# Changing a nanobody against a DUF7079 family protein

The target was a DUF7079 family protein from Pseudomonadaceae.

Target sequence: MDQDHAKIRLVLSQVFVDTEIDYRSIAAQLGTADCRLLKEIFFEEVAPVCYPNLRAPVPPVWTIFDAQWLQAEIANRLARRRRSACAAIKDKILSSYLRLAFSEEWRRLEAELGHGYEK

Starting nanobody, numbered sequentially along the chain: QVQLQESGGGLVQAGGSLRLSCAVSGSILGIDSTGWYRQAPGKQREFVASIFFFGTPDYRDSVKGRFTISRDNAKNTVYLQMNSLKPEDTAVYYCNAREFSFGRSRPGPEYWGQGTQVTVSS

Predicted structure:
């Protein structure tokens, strides 16, 4: 796995920690990465693994995601999707829900990505 | 309009096993998670285990390794397999369901079953 890709996943996971979110700081850590690529990583890889942190019924919840855990969980989901048509369909439905459920969070992040390159 | 029906409670000796069932019916397409809470006399209700529709199980630390939550999607039923039961596991066990929510908001609307008694004798 590309080191830059792994870093992007970890930085994007910060949207799902149980603390106040600094979207400008997150955007700064993402640098000049292609916004369309970031959106796909956010909704297709990171959100499916991390959003349950925001739905947990009791403490403790993550305030920082473990990097090794995050990469392993994403890899496991992608592998399941390749091996099972049922898993692939379920992931597509989940993606649709996540794109709706976290659309405002993405918009806020996207706005901060644009500030660095407005002309 | 979600209905939850627990079954499988009873009396068991310490070290024994029980399997609780929670049949989920009604408007189930909006349900994000189903799980179990328990309440012993004089104590507050506490989380035991949950399983998300799209995700993995989550457990209270004190039951990890002894209890297993699972889901049968064909029957819309969630199970709690309780092994190595101890007297301190004695409680009324409640099934709980939560709807999907949006954004960073906390859990959606909740539904509760009537509870099933689990008694572990020493």
């Amino acid at each position: 796995m590309d080191q830059d890709h792994a870093k992007i996943r970890l930085v994007l996971s910060q949207v799902f920690v149980d603390t106040e979110i600094d979207y400008r700081s997150i955007a700064a850590q993402l640098g000049t990465a292609d916004c369309r690529l970031l959106k796909e990583i956010f909704f297709e890889e990171v959100a499916p693994v991390c959003y349950p942190n925001l739905r947990a019924p009791v403490p403790p919840v993550w305030t920082i995601f473990d990097a090794q855990w995050l990469q392993a969980e994403i890899a496991n989901r992608l592998a399941r999707r390749r091996r099972s048509a049922c898993a692939a369909i379920k992931d597509k439905i989940l993606s649709s829900y996540l794109r709706l459920a976290f659309s405002e969070e993405w918009r806020r992040l996207e706005a901060e990505l644009g500030h660095g390159y407005e002309k | 309009q979600v209905q939850l029906q627990e079954s499988g409670g009873g009396l068991v000796q310490a070290g024994g096993s029980l399997r609780l069932s929670c049949a989920v019916s009604g408007s189930i397409l909006g349900i994000d998670s189903t799980g179990w809470y328990r309440q012993a006399p004089g104590k507050q209700r506490e989380f035991v285990a949950s399983i998300f529709f799209f995700g993995t199980p989550d457990y209270r630390d004190s039951v990890k390794g002894r209890f297993t939550i699972s889901r049968d999607n064909a029957k819309n039923t969630v199970y709690l397999q309780m092994n190595s039961l101890k007297p301190e596991d004695t409680a009324v066990y409640y099934c709980n369901a939560r709807e999907f929510s949006f954004g960073r908001s906390r859990p959606g609307p909740e539904y509760w079953g009537q509870g099933t008694q689990v008694t572990v004798s020493s």

All structures and shifts in binding were predictions, not measurements.

## Round 1

After F to Y at position 54 and S to E at position 101, predicted affinity was lower than for the starting design, which remained the reference. Binder F54, in CDR2, had rested against target K90, I93 and L94, while binder S101, in CDR3, had hydrogen-bonded to target R55 and Y97. The variant could not be placed reliably, so neither change could be singled out.

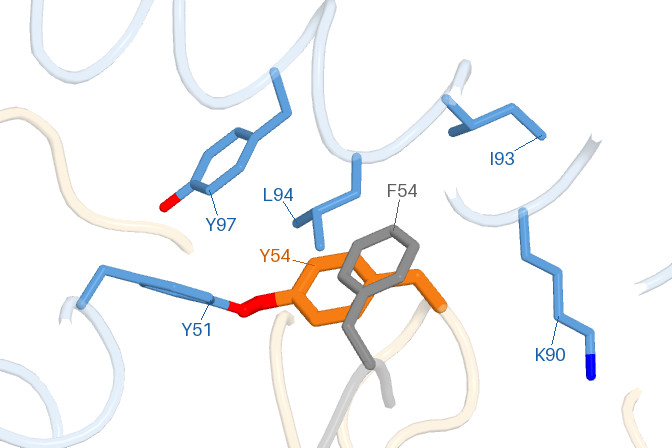
F to Y at position 54 is shown near target K90, I93 and L94, with the old side chain gray, the new one orange and target residues blue. Dashes in these pictures mark polar contacts in a single prediction; the description keeps to bonds found in a majority of the models.

## Round 2

The binder bearing D to S at position 32 and P to L at position 57 was predicted to stick far worse than the reference. Binder D32, in CDR1, had hydrogen-bonded to target Y51, whereas binder P57 had no consistent partner. Serine may have been too short for that bond, though the new pose was uncertain.

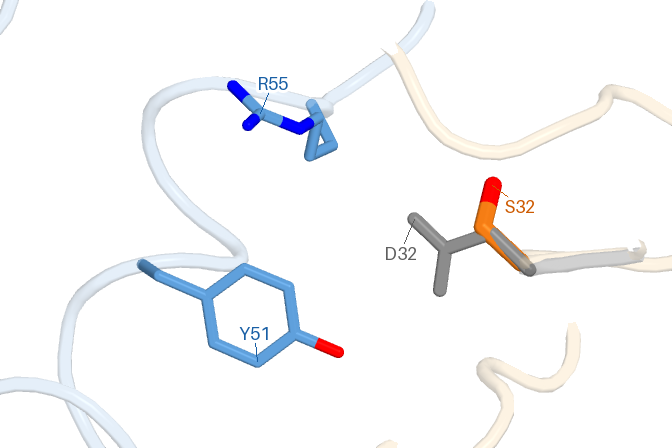
D to S at position 32 is overlaid on the reference pose beside target Y51 and R55.

## Round 3

Computed against the reference, F to Y at position 54 with S to V at position 105 was negative for binding. Binder S105 had only grazed target R55. Tyrosine had now featured in two losses, perhaps because its hydroxyl suited nonpolar target I93 and L94 poorly, but it was never tried alone or positioned with confidence.

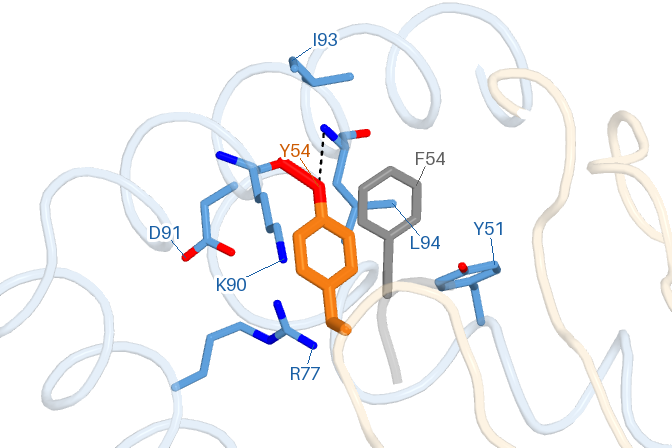
F to Y at position 54 appears among target R77, K90, I93 and L94.

## Round 4

With F to L at position 54 and S to R at position 101, modelled affinity fell. The side chain of binder S101 had hydrogen-bonded to target R55, so an arginine there could have brought crowding and charge repulsion. No dependable pose emerged to check this.

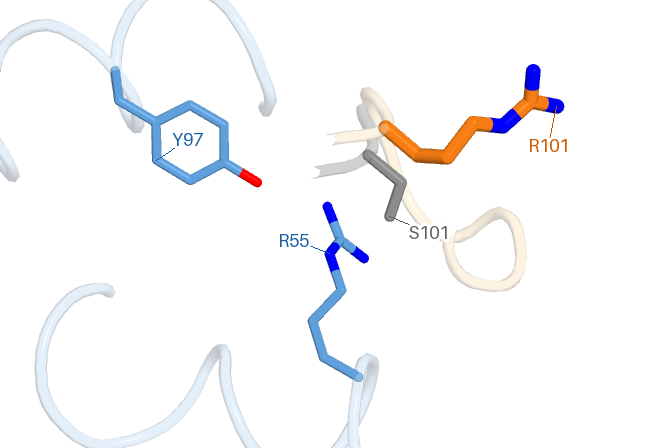
S to R at position 101 is drawn with target R55 and Y97.

## Round 5

The binder carrying F to L at position 54 and R to N at position 106 was predicted to hold the target better, and became the reference. Binder L54 lay against target R77, K90 and L94. It gave up target I93, but neighbouring binder F53 now reached target I93 and L94, and binder D32 settled against target Y51.

Binder N106 merely brushed target R55, where the arginine had formed a salt bridge with target D18, so that bridge appeared dispensable. Since round 4 had the same leucine, the difference between these variants lay at positions 101 and 106.

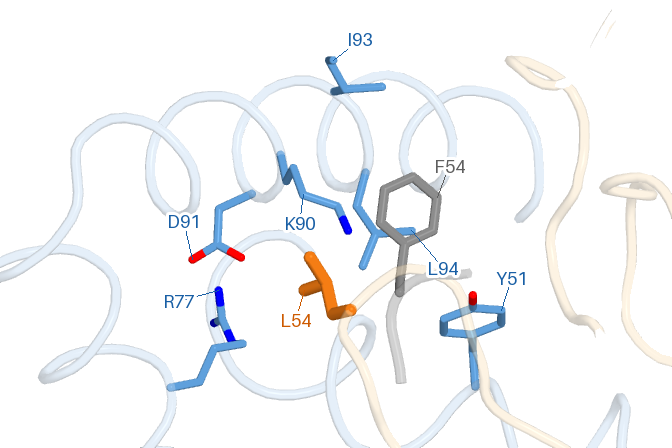
F to L at position 54 is shown with target R77, K90, I93 and L94.

## Round 6

F to Y at position 53 with L to I at position 54 was computed to be unfavorable for binding. Binder F53 had leaned on target K90, I93 and L94, and its backbone had hydrogen-bonded to that lysine. An added hydroxyl, or isoleucine's branch near the backbone, might have disturbed this fit, but the new arrangement was unclear.

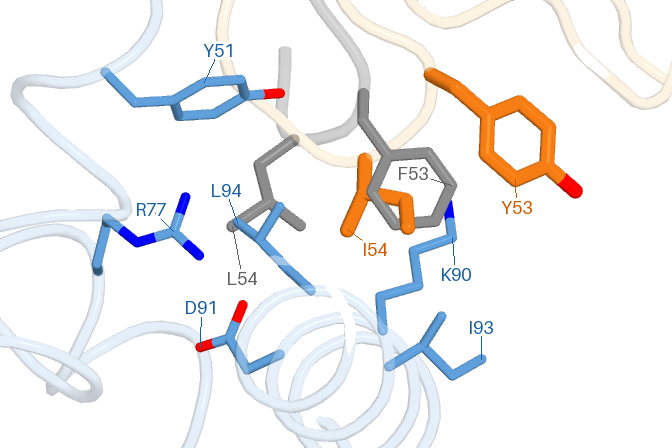
F to Y at position 53 and L to I at position 54 appear beside target K90, I93 and L94.

## Round 7

After F to G at position 52 and G to H at position 103, predicted affinity was far lower. Binder F52 had covered target P52 and R55, and the backbone of binder G103 had hydrogen-bonded to target R55 and A101. One change removed a broad packing surface and the other added bulk where the chains ran close. Either could explain why no convincing complex emerged.

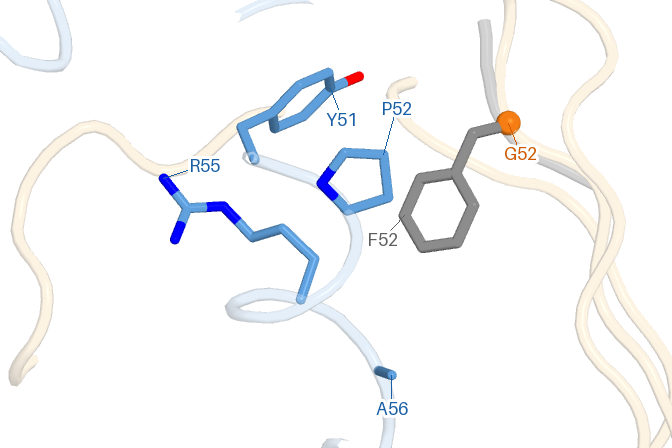
F to G at position 52 is overlaid on the reference pose near target Y51, P52 and R55.

## Round 8

The binder with D to E at position 32 and R to F at position 104 was expected to stick far worse than the reference. Binder R104 had hydrogen-bonded to the backbone of target V15, V17 and T19 while lying along target I21, L54 and E105. A phenyl ring cannot donate those bonds, and the longer glutamate may have fitted target Y51 poorly. Without a trustworthy pose, both explanations remained inferences.

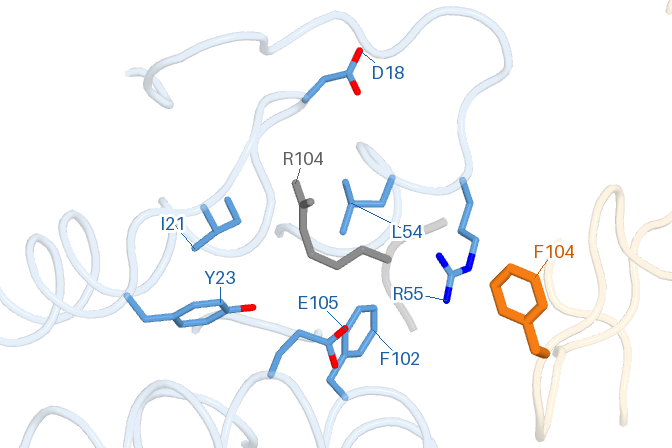
R to F at position 104 is laid onto the reference pose among target I21, L54 and E105.

## Round 9

The computed effect of F to I at position 100 and F to W at position 102 was negative for binding. Binder F100 had rested on target L94 and Y97, and binder F102 on target L100 and A101. Both replacements were hydrophobic, suggesting that shape also mattered on this helical surface, although their placement was uncertain.

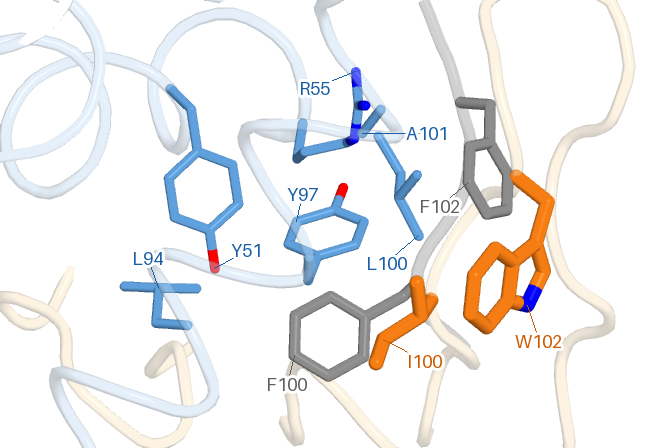
F to I at position 100 and F to W at position 102 are overlaid on the reference pose near target L94, Y97, L100 and A101.

## Round 10

Following F to L at position 102 and G to S at position 103, predicted affinity dropped sharply. Leucine offered less surface for target L100 and A101, and binder G103 had been bonded backbone to backbone with target A101. That close approach may require glycine, which would also fit round 7, but neither round isolated the position or gave a reliable pose.

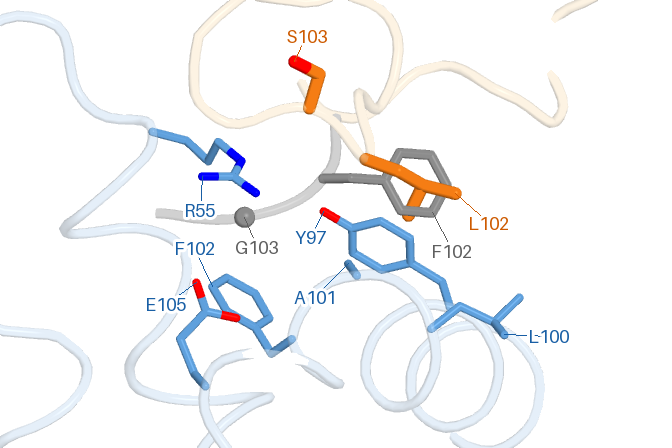
F to L at position 102 and G to S at position 103 are laid onto the reference pose beside target R55, L100 and A101.

## Round 11

The binder bearing F to Q at position 52 and F to D at position 53 was predicted to bind far more weakly than the reference. The rings had spanned target P52, R55, K90, I93 and L94. Polar replacements probably made this surface costly to bury, even with positive target residues nearby, though the new contacts could not be established.

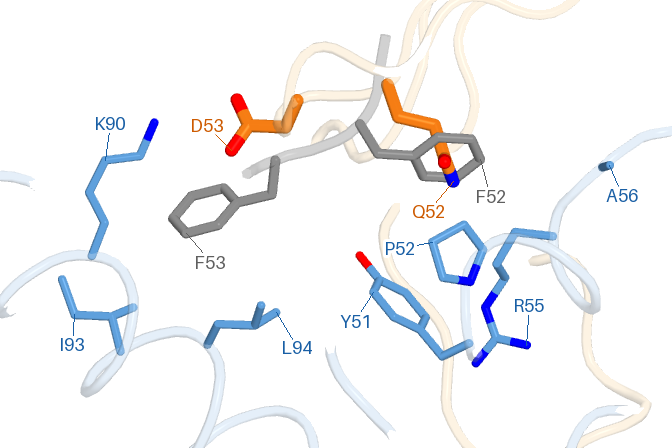
F to Q at position 52 and F to D at position 53 appear with target P52, R55, K90, I93 and L94.

## Round 12

Computed against the reference, T to H at position 56 with S to A at position 101 was about flat for binding, and neither was kept. Binder position 56 traded a glancing contact with target P52 for one with target W69. Binder A101 lost the side-chain hydrogen bond to target R55 but packed against it, retaining the backbone bonds to target R55 and Y97. The serine hydroxyl therefore seemed unnecessary.

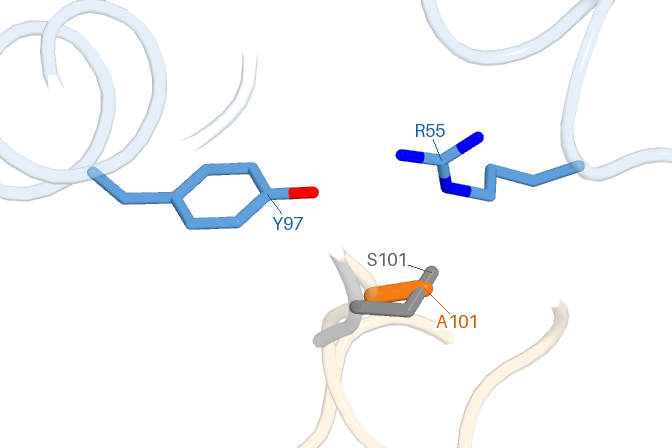
S to A at position 101 is shown beside target R55 and Y97.

## Round 13

After F to T at position 52 and R to Q at position 104, expected affinity was lower. Threonine offered less surface to target P52 and R55. Glutamine can donate hydrogen bonds but is shorter than arginine and neutral, so it may have served the backbone of target V15, V17 and T19 less well. The variant's geometry remained unresolved.

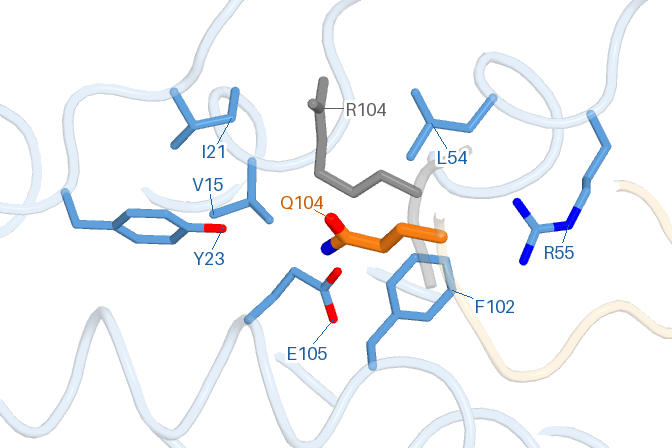
R to Q at position 104 is overlaid on the reference pose near target V15, I21, L54 and E105.

## Round 14

The binder carrying F to L at position 52 and L to K at position 54 was modelled as sticking far worse than the reference. Binder L54 had sat by target R77 and K90, which could repel a lysine, and leucine may have replaced the flat ring over target P52 and R55 poorly. No secure pose distinguished these possibilities.

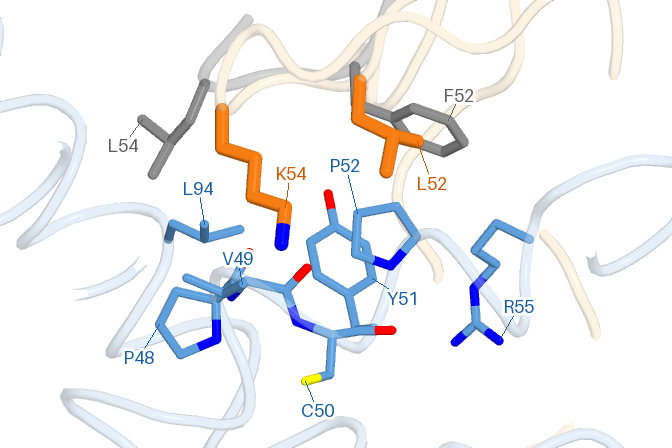
F to L at position 52 and L to K at position 54 are laid onto the reference pose near target Y51, P52, R55 and L94.

## Round 15

F to S at position 53 with R to I at position 104 was computed to be strongly negative for binding. The pair removed the ring that had met target I93 and L94 and the guanidinium group that had engaged the backbone of target V15, V17 and T19. Either loss could have mattered, and the variant could not be confidently positioned.

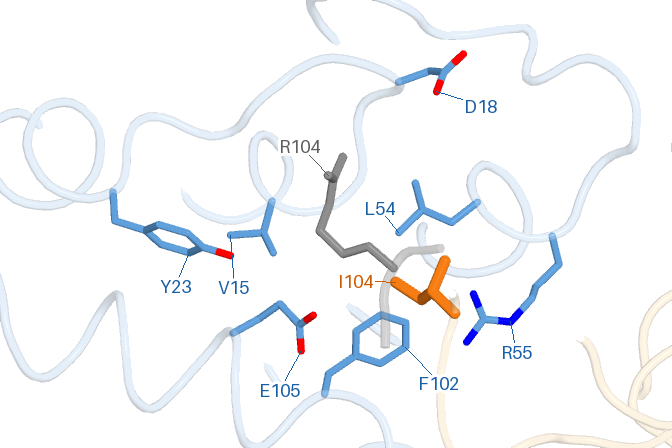
R to I at position 104 is overlaid on the reference pose beside target V15, L54 and E105.

## Round 16

After L to F at position 54 and S to G at position 101, predicted affinity was far higher, and this variant became the reference. Binder F54 again covered target K90, I93 and L94, now adding a backbone hydrogen bond to target R77. Binder G101 kept the backbone bond to target Y97 but lost those to target R55.

Elsewhere, binder Y37, F52 and T56 gained packing against target V58, Y51 and R80, respectively, while binder F47 left target P57 and binder F53 left target K90. Such scattered shifts suggested that the nanobody had resettled, perhaps helped by glycine's flexibility, though neither change was tested alone.

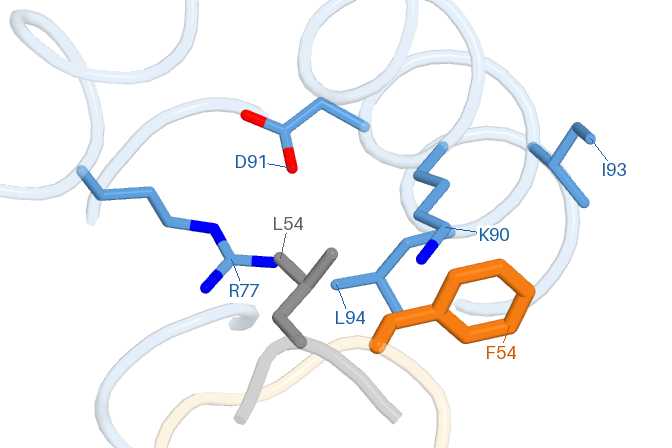
L to F at position 54 is drawn among target R77, K90, I93 and L94.

## Round 17

The binder with D to S at position 32 and G to S at position 108 was predicted to stick far worse than the new reference. Binder D32 had both hydrogen-bonded to and rested against target Y51, while binder G108 had no lasting contact. The echo of round 2 pointed toward the aspartate, but the pose was uncertain and losing glycine could also have strained CDR3.

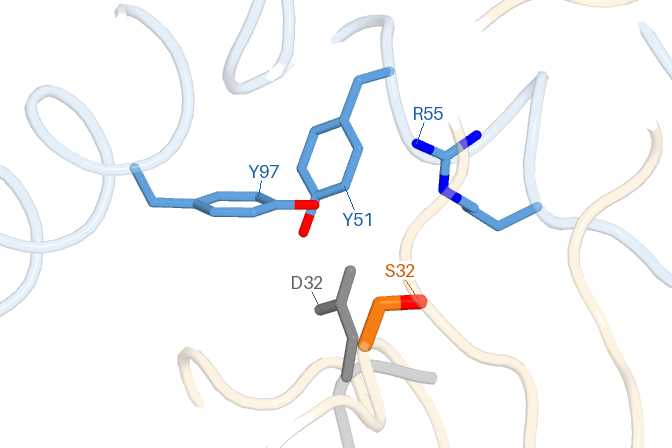
D to S at position 32 is laid onto the reference pose near target Y51, R55 and Y97.

## Round 18

Computed against the reference, N to I at position 96 with R to W at position 98 was strongly unfavorable for binding. Binder N96 had lain against target P57, and binder R98 had run along target R55 and hydrogen-bonded to its backbone. A rigid tryptophan probably could not reproduce that arrangement, though no firm pose showed what either replacement did.

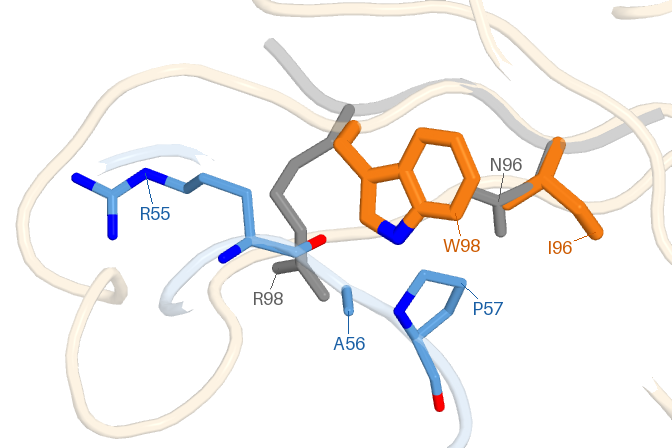
N to I at position 96 and R to W at position 98 are overlaid on the reference pose beside target R55, A56 and P57.

## What the predictions favored

The best design came from round 16 and was predicted to bind far better than the start. With position 54 back to phenylalanine, it differed only by S to G at position 101 and R to N at position 106.

Final sequence: QVQLQESGGGLVQAGGSLRLSCAVSGSILGIDSTGWYRQAPGKQREFVASIFFFGTPDYRDSVKGRFTISRDNAKNTVYLQMNSLKPEDTAVYYCNAREFGFGRSNPGPEYWGQGTQVTVSS

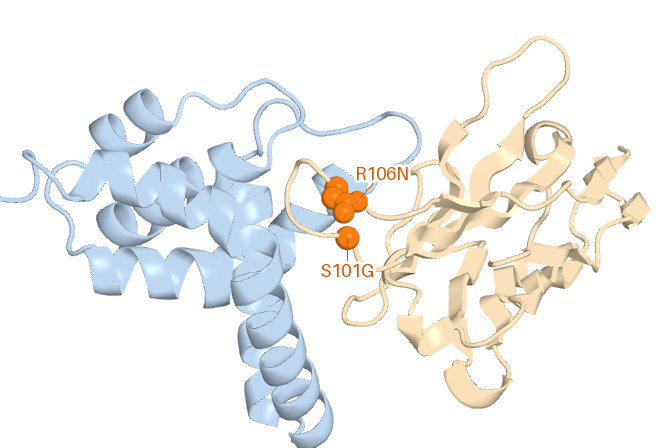
The whole final complex shows the target in pale blue and the binder in pale orange, with side chains that differ from the start as orange spheres.

Because changes came in pairs, preferences at single positions remained inferences. The predictions favored phenylalanine at binder positions 52, 54, 100 and 102, against the target's helical surfaces around P52 and from K90 to A101. Replacing binder F53 also accompanied losses, although it was not among the final design's main contacts.

In CDR3, they favored a small residue at position 101, with glycine in the best design, and glycine at 103 for close backbone bonding. They also favored long hydrogen-bond donors reaching the target's backbone: binder R104 at target V15, V17 and T19, and, on thinner evidence, binder R98 at target R55. Binder D32 supplied a short polar partner for target Y51, and binder Y37, N96 and W112 gathered around target P57. The salt bridge from binder position 106 appeared expendable.

The predictions disfavored designs with smaller or polar replacements at binder positions 52 and 53, tyrosine or lysine at 54, long charged side chains at 101, added bulk at 103, or the loss of binder D32, R98 or R104.